The target was the SJCHGC08557 protein from Platyhelminthes.

Target sequence: MMVKDKNRPKPPMKPYACFVQVIREEHRKKHPTENVIFSEFSKKCAEKWKLMNMEQRKCFEEMAKLDTERFNREMAHYIPPVRMRRGRRRKRIKDPSMPKRSWSAFFFFCDAFRSKIRSEHPDWKVSDIAKELGRRWEECSDKEKYEQRAQNDKLRYEQDMQKYKGWLVCSDKTCSN

Starting minibinder sequence: GPGELTREEQLEELFEQMQEAMPHVAEVLPDITEEQKEEAEEAFRKFLEEVPEDAPINEIQDQLFDLMVDILLT

Predicted structure:
């Protein structure tokens, strides 16, 4: 697993990222107490971005260029921690053989019923759907089914991670100076 | 009261929001790889497992949003 240094400069933002942050900040100013539903916000940002002409997008391309200059300037003065400067980073953190995390029983239940609730209540927000999923979970007579799925998936993850960590421990001996 | 999400349920709901947002981000940024999507999901889950017990949900949501920007939009 890659260790991230808190003092490392943030990567440069793409033009779309600059746009998203401007919209997020504007929303925060207008509605300071309202929490943003991320899935809905992301959808709205994507829709707005697609409708922008090249001149409007150029403004954000220029912001991204300035942010790249900020990143380059900060990286020129950045001194990584001694451990990171001497060690090779574990390229295996992007290793496709790394096991996927296990799912909880509630997550399996939500995955099974989310679409049904959306079709019954197409106007509901994500938080409303989550509340209904939680309510149906409390009433669910088949909880054991989902708890068994979660236990099986947890065992799968633990077994896969044990094999994966054993493999890494052999490799990691050369990196743990 | 009845029907309110527990803190654990609120954290799962935030994770689900991040998963549901990914197709919209990928639509705009088609160069996002499946590896980057997996890295983001693992980072979101790890972050949620490590949040302080007393951290307000709105602060956690903001930090998840920042994390998504850092991983997918940079």
């Amino acid at each position: 697993m890659m260790v991230k240094d808190k003092n490392r400069p943030k990567p440069p933002m793409k033009p779309y990222a600059c746009f998203v942050q401007v919209i997020r900040e504007e929303h925060r100013k207008k509605h300071p107490t309202e929490n943003v539903i991320f899935s809905e916000f992301s959808k709205k940002c994507a829709e707005k971005w697609k409708l922008m002409n090249m001149e409007q997008r150029k403004c954000f391309e220029e912001m991204a260029k300035l942010d790249t200059e900020r990143f380059n300037r900060e990286m020129a003065h950045y001194i990584p921690p001694v451990r990171m400067r001497r060690g090779r980073r574990r390229k295996r953190i992007k290793d496709p053989s790394m096991p996927k995390r296990s799912w909880s029983a509630f997550f399996f239940f939500c995955d099974a019923f989310r679409s049904k609730i959306r079709s019954e209540h197409p106007d509901w927000k994500v938080s409303d759907i989550a509340k209904e999923l939680g309510r149906r979970w409390e009433e669910c007579s088949d909880k054991e089914k989902y708890e068994q799925r979660a236990q099986n998936d947890k065992l799968r993850y633990e077994q896969d991670m044990q094999k994966y960590k054993g493999w890494l421990v052999c490799s990691d001996k050369t990196c743990s100076n | 009261g009845p029907g309110e999400l527990t803190r654990e349920e609120q954290l799962e709901e935030l994770f689900e929001q991040m998963q549901e947002a990914m197709p919209h981000v990928a639509e705009v940024l088609p160069d996002i790889t499946e590896e980057q999507k997996e890295e983001a999901e693992e980072a979101f889950r790890k972050f949620l497992e490590e949040v302080p017990e007393d951290a307000p949900i709105n602060e956690i949501q903001d930090q998840l949003f920042d994390l998504m920007v850092d991983i997918l939009l940079t």

All structures were computed rather than measured, so every effect on binding is a prediction.

## Step 1: D66E

Asp66, in the binder's third helix, formed a salt bridge with target Arg24. D66E was predicted to be indistinguishable from the baseline, the starting design, and was not kept. The longer glutamate retained that bridge and added another to target Lys10, without evident benefit.

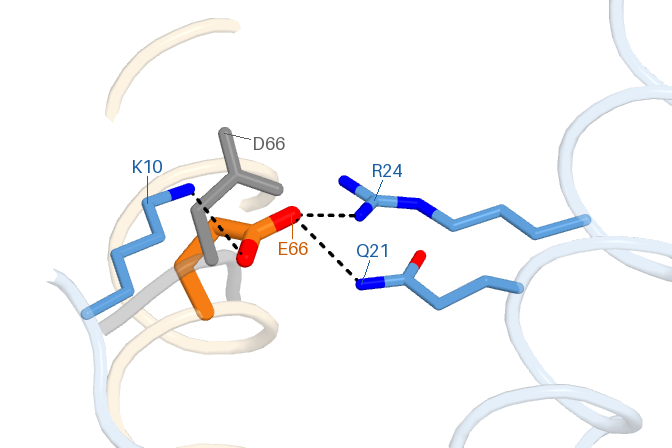
D66E near target Lys10, Gln21 and Arg24, with the old side chain gray, the new one orange and target residues blue. Here and below, any dashes link polar atoms that lie close in one sampled model; some don't hold up in repeat predictions, and the text doesn't count them.

## Step 2: E16I+H24Y+L29E

In the binder's first helix, Glu16 paired with target Arg114, and His24 lay against target Ser42 and Lys43. Binder loop residue Leu29 touched target Lys14 and Tyr16. When E16I+H24Y+L29E was modeled, the complex was stabilized, and the variant became the baseline.

Ile16 gave up the salt bridge but nestled against target Arg114, Val126 and Ile129. Tyr24 kept the histidine's contacts, and Glu29 paired with target Lys14. Covering nonpolar surface with isoleucine plausibly helped, although no mutation was isolated.

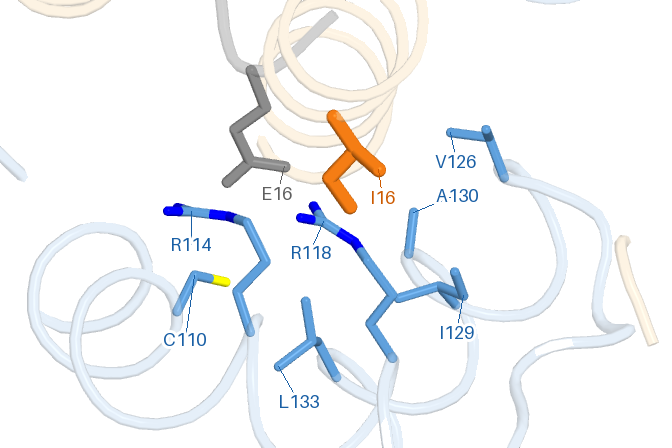
E16I among target Arg114, Val126, Ile129 and their neighbors.

## Step 3: D66E

Binder Asp66 still bridged to target Arg24. The predicted affinity of the D66E variant came out even with the new baseline, which stood. This time the glutamate made no consistent target contact, suggesting that the bridge contributed little.

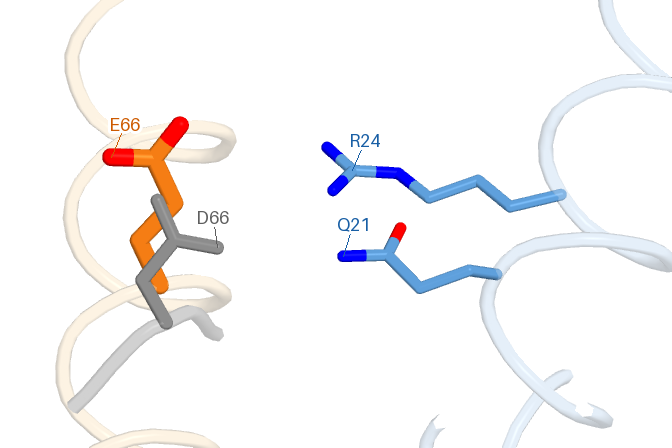
D66E near target Gln21 and Arg24.

## Step 4: D62P

Asp62, in the binder's third helix, bridged to target Arg24 and Arg28, and its backbone hydrogen-bonded to Arg24. Neither the baseline nor the D62P variant was the better predicted binder, so the baseline remained. Proline preserved only the backbone bond, implying that these salt bridges were also dispensable.

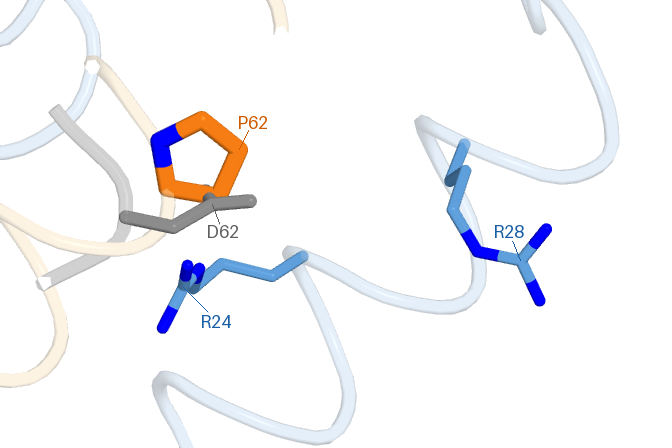
D62P near target Arg24 and Arg28.

## Step 5: E20K

Glu20, in the binder's first helix, paired with target Arg118. The charge reversal E20K was predicted to bind about as tightly as the baseline and was set aside. Lysine lost the pairing and rested against target Val126, where its hydrocarbon stem may have compensated.

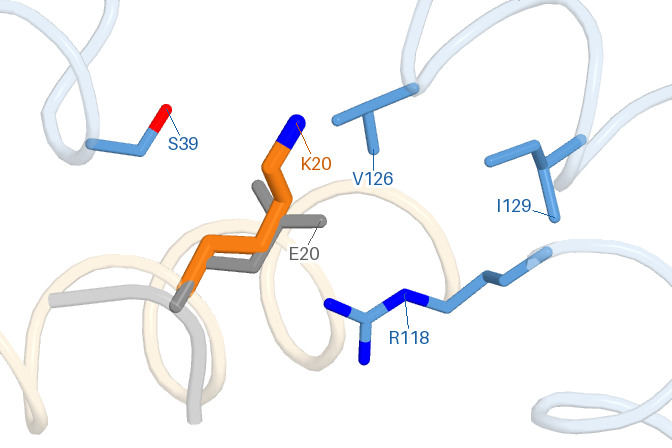
E20K near target Ser39, Arg118, Val126 and Ile129.

## Step 6: K46D

Lys46, in the binder's second helix, had no lasting target contact in the baseline. Modeling K46D stabilized the complex, and the mutation was carried forward. Asp46 lay against target Arg101, while binder Glu42 gained a salt bridge to target Lys100. Exchanging a positive charge for a negative one probably suited this basic target loop.

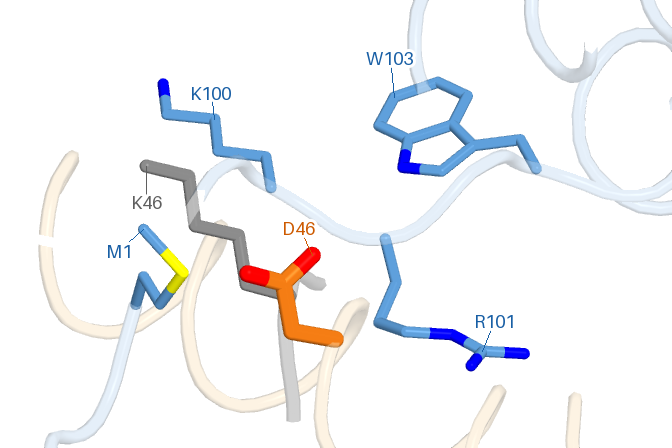
K46D near target Lys100, Arg101 and Trp103.

## Step 7: E9S+I16D+R45Y

Binder Glu9, in the first helix, paired with target Lys131, and binder Ile16 touched target Arg114, Val126 and Ile129. Arg45, in the binder's second helix, lay against target Trp103 and Phe107, close to the like-charged Arg114. The predicted affinity of E9S+I16D+R45Y fell far behind the baseline, which was retained.

The binder shifted position. Ser9 hydrogen-bonded to the backbone of target Ala130, Asp16 made only a salt bridge to target Arg114, and Tyr45 touched only target Phe107. Reduced nonpolar contact was a plausible cause.

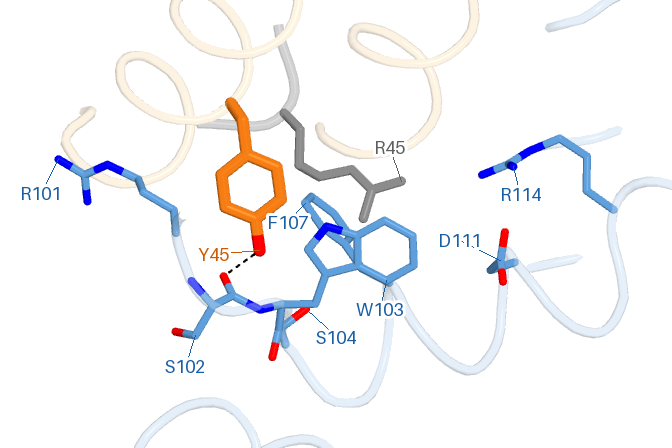
R45Y near target Trp103, Phe107, Asp111 and Arg114.

## Step 8: E12F+Q17E+Q19K

All three sites were in the binder's first helix. Glu12 touched target Cys110 and Leu133 and bridged to Arg114. Gln17 contacted target Phe38 and Val126, and Gln19 hydrogen-bonded to target Arg118. Against E12F+Q17E+Q19K, the baseline was by far the better predicted binder and stayed.

Phe12 reached more nonpolar surface, including target Phe106 and Phe107, but lost the bridge. Glu17 kept only a backbone hydrogen bond to target Phe38 and the Val126 contact, and Lys19 had no partner. Trading acidic and neutral groups for phenylalanine and lysine near two target arginines may have outweighed the added packing.

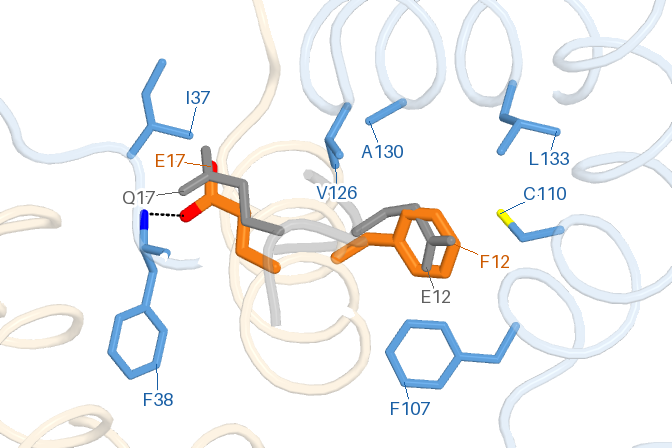
E12F and Q17E near target Phe38, Phe107, Cys110, Val126 and Leu133.

## Step 9: L5E+E13V+R45L

Leu5, in the binder's opening loop, touched target Lys131. Binder Glu13, in the first helix, met target Val126 and Ser127, and binder Arg45 met target Trp103 and Phe107. L5E+E13V+R45L was predicted to bind more loosely than the baseline and was dropped. Glu5 found no partner, Val13 only grazed target Val126 and Ala130, and Leu45 only grazed target Phe107. The shorter side chains at 13 and 45 may have lacked reach.

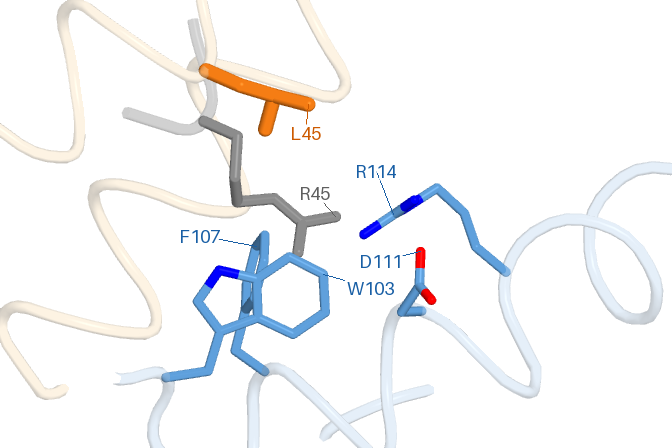
R45L near target Trp103, Phe107, Asp111 and Arg114.

## Step 10: M18H+Q61I+D66E

Met18, in the binder's first helix, lay against target Phe38. In its third helix, Gln61 hydrogen-bonded to the backbone of target Val36, and Asp66 bridged to target Arg24. With M18H+Q61I+D66E, the modeled complex became more stable, and this variant became the baseline.

His18 brushed target Phe38, Ile61 brushed target Asn35 and Val36, and Glu66 kept the bridge while hydrogen-bonding to target Gln21. Binder Phe44 and Leu64 now contacted target Phe38, so repacking there may have contributed. D66E alone had been neutral twice, and the contacts did not single out a cause.

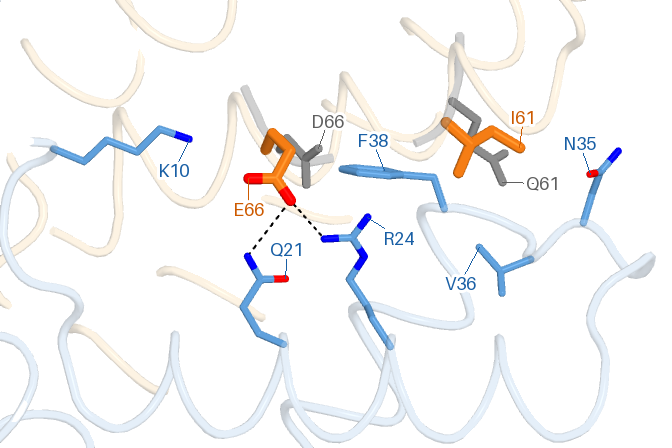
D66E and Q61I near target Gln21, Arg24, Asn35 and Val36.

## Step 11: L5I+R45V+M68F

Binder Leu5 touched target Lys131, and binder Arg45 now bridged to target Asp111 besides contacting Trp103 and Phe107. Met68, in the binder's third helix, skimmed target Val20, Phe38 and Ser42. The computed affinity of L5I+R45V+M68F came out behind, leaving the baseline in place.

Phe68 settled against target Phe38, and Val45 kept both aromatic contacts without the bridge. Binder residues 4, 5 and 9 all lost hold of target Lys131. Either that release or the missing bridge could explain the decline.

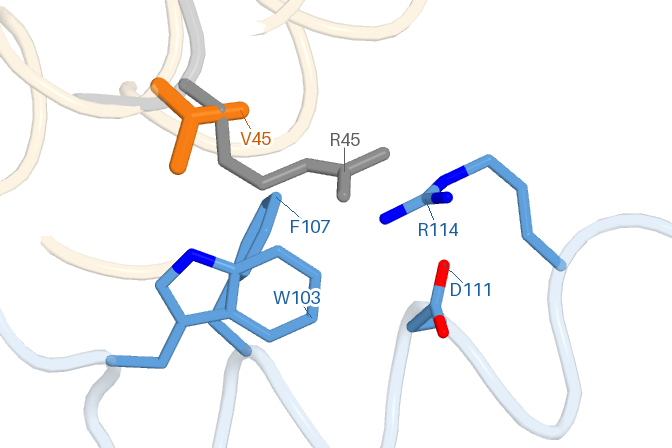
R45V near target Trp103, Phe107, Asp111 and Arg114.

## Step 12: E9Q+E12I+I61Y

Binder Glu9 and Glu12 paired with target Lys131 and Arg114, respectively, while binder Ile61 brushed target Asn35 and Val36. Compared with E9Q+E12I+I61Y, the baseline was much the stronger predicted binder and was kept.

Gln9 only skimmed target Ala130, Ile12 met target Phe106, Phe107 and Cys110, and Tyr61 met target Asn35. Both salt bridges were gone, and binder Phe15 and Ile16 lost target Arg114. As in step 8, nonpolar contact at position 12 apparently failed to offset the losses.

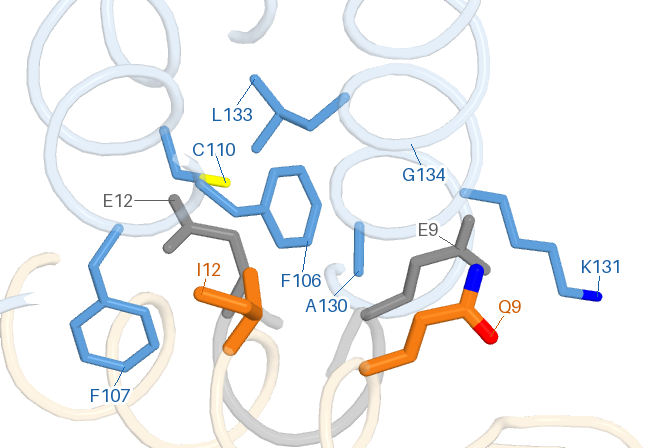
E12I and E9Q near target Phe106, Phe107, Cys110 and Lys131.

## Step 13: I16L

Binder Ile16 rested against target Arg114, Val126 and Ile129. I16L was predicted to be indistinguishable from the baseline and was not adopted. Leucine preserved those contacts, added target Ala130 and hydrogen-bonded through its backbone to target Arg118. Nonpolar character seemed to matter more than exact branching.

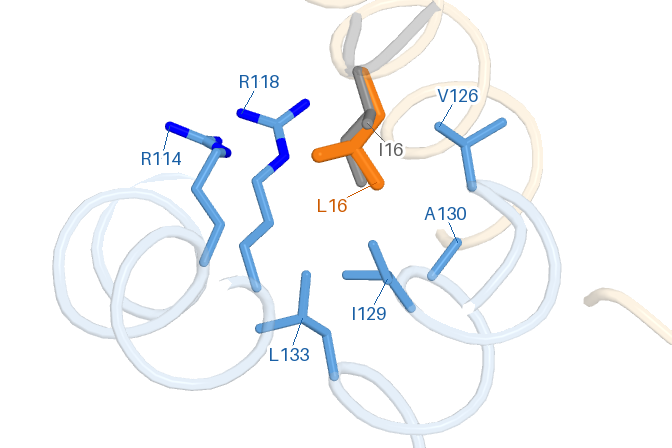
I16L among target Arg114, Arg118, Val126, Ile129 and Ala130.

## Step 14: L67F

Leu67, in the binder's third helix, made no persistent target contact. When L67F was modeled, the stability of the complex was essentially unaffected, and the baseline held. Phenylalanine did not engage the target either, which probably explained the tolerance.

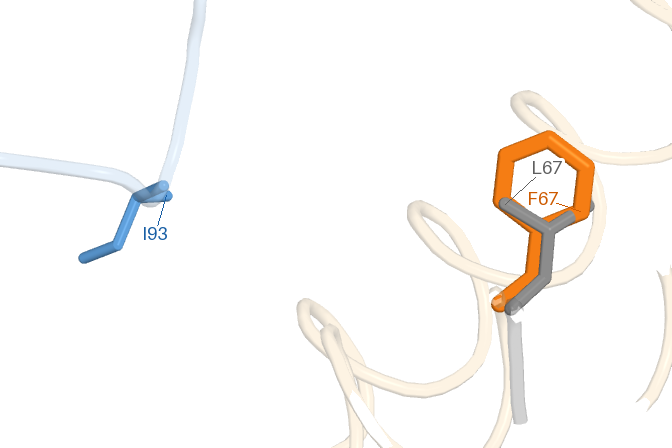
L67F shown with target Ile93.

## Step 15: I16R+A21P+E66A

In the binder's first helix, Ile16 touched target Arg114, Val126 and Ile129, and Ala21 touched target Phe38. Binder Glu66 engaged target Gln21 and Arg24. The predicted affinity of I16R+A21P+E66A trailed the baseline by a wide margin, and the variant was discarded.

No reliable binding arrangement emerged, so contacts could not be assigned. Arg16 could have been repelled by target Arg114, and proline could have distorted the helix.

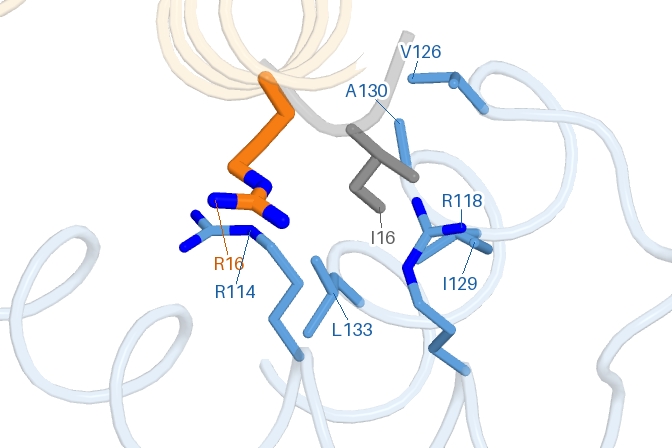
I16R shown with target Arg114, Arg118, Val126 and Ile129.

## Step 16: I16E+Y24M+R45W

Binder Ile16 lay against target Arg114, Val126 and Ile129, and binder Tyr24 against target Lys43. Binder Arg45 engaged target Trp103, Phe107 and Asp111. Of the baseline and I16E+Y24M+R45W, the far better predicted binder was the baseline, which was retained.

Met24 touched target Lys43 and Ala46, but neither Glu16 nor Trp45 held a target contact. Vacating both sites probably accounted for much of the loss.

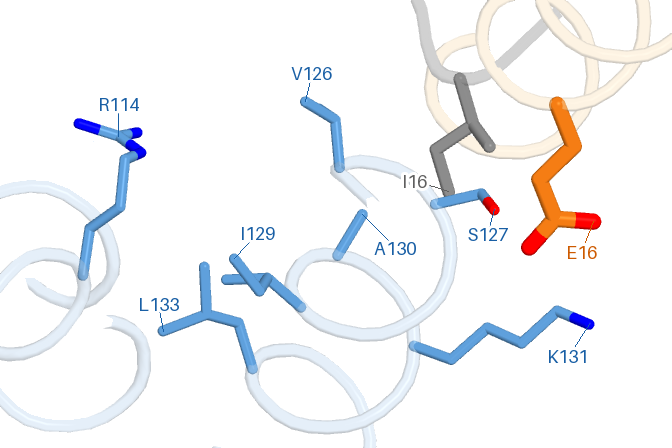
I16E near target Arg114, Val126, Ile129 and Leu133.

## Step 17: F15Q

Phe15, in the binder's first helix, lay against target Phe107 and Arg114. F15Q was predicted to bind more weakly than the baseline and was not kept. Glutamine lost target Phe107 and only grazed Arg114. This single mutation suggested that the site benefited from a broad ring, which could meet both an aromatic neighbor and arginine's flat charged group.

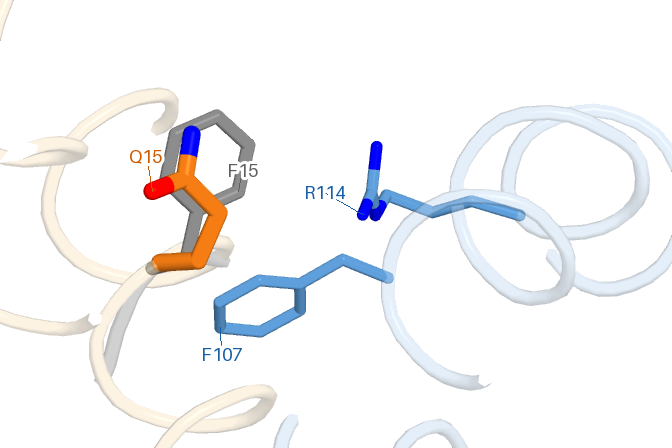
F15Q near target Phe107 and Arg114.

## Step 18: Q17W+E29Y+E50D

Binder Gln17 hydrogen-bonded to the backbone of target Phe38 and touched Phe38, Ser39 and Val126. Binder Glu29 now lay against target Tyr16, and Glu50, in the binder's second helix, paired with target Arg101. Modeling Q17W+E29Y+E50D strongly destabilized the complex, so the baseline stood.

Trp17 contacted target Ile37, Phe38 and Val126 but lost the hydrogen bond. Tyr29 engaged target Lys14 and Tyr16, and Asp50 kept its pairing. Tryptophan's bulk may have fitted poorly, although the contacts did not clearly explain so large a drop.

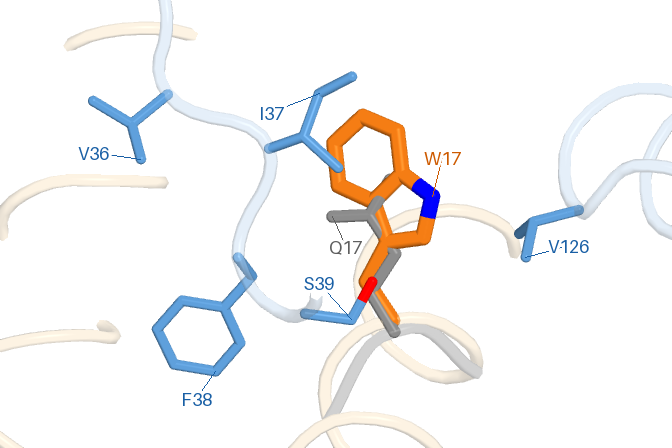
Q17W near target Ile37, Phe38, Ser39 and Val126.

## Final design

The best design came from step 10 and carried E16I+M18H+H24Y+L29E+K46D+Q61I+D66E. It was predicted to bind far better than the starting design, with a confidently modeled interface.

Final sequence: GPGELTREEQLEELFIQHQEAMPYVAEVEPDITEEQKEEAEEAFRDFLEEVPEDAPINEIIDQLFELMVDILLT

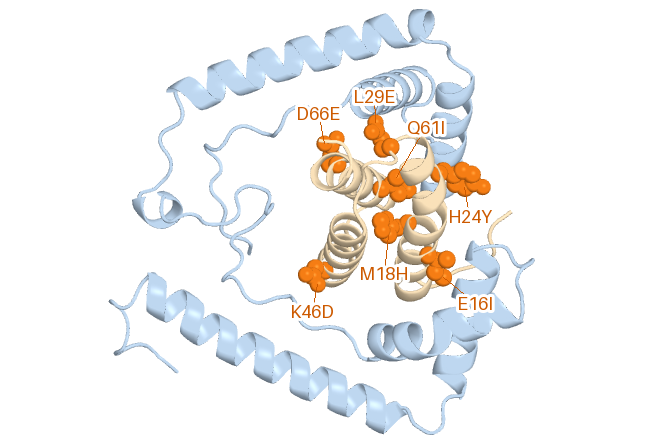
The final complex, with the target pale blue, the binder pale orange and side chains differing from the start as orange spheres.

The predictions favored a binder that combined nonpolar packing with well-placed acidic groups. The clearest evidence supported phenylalanine at binder position 15, against target Phe107 and Arg114, and aspartate over lysine at 46, beside the target's basic loop. Isoleucine and leucine served equally at 16, against target Val126 and Ile129.

Combined mutations gave less direct support for keeping binder Glu9 and Glu12 paired with target Lys131 and Arg114, Gln17 bonded to the backbone of target Phe38, and Arg45 spanning target Trp103, Phe107 and Asp111. Binder Val28, Phe65 and Leu73 supplied further nonpolar contacts but were never varied. Binder positions 20, 62, 66 and 67 tolerated the single substitutions tried.

The predictions disfavored glutamine at binder position 15 and, in the combinations examined, charged residues replacing Ile16, proline at 21, and hydrophobic replacements for Glu12, Gln17 or Arg45.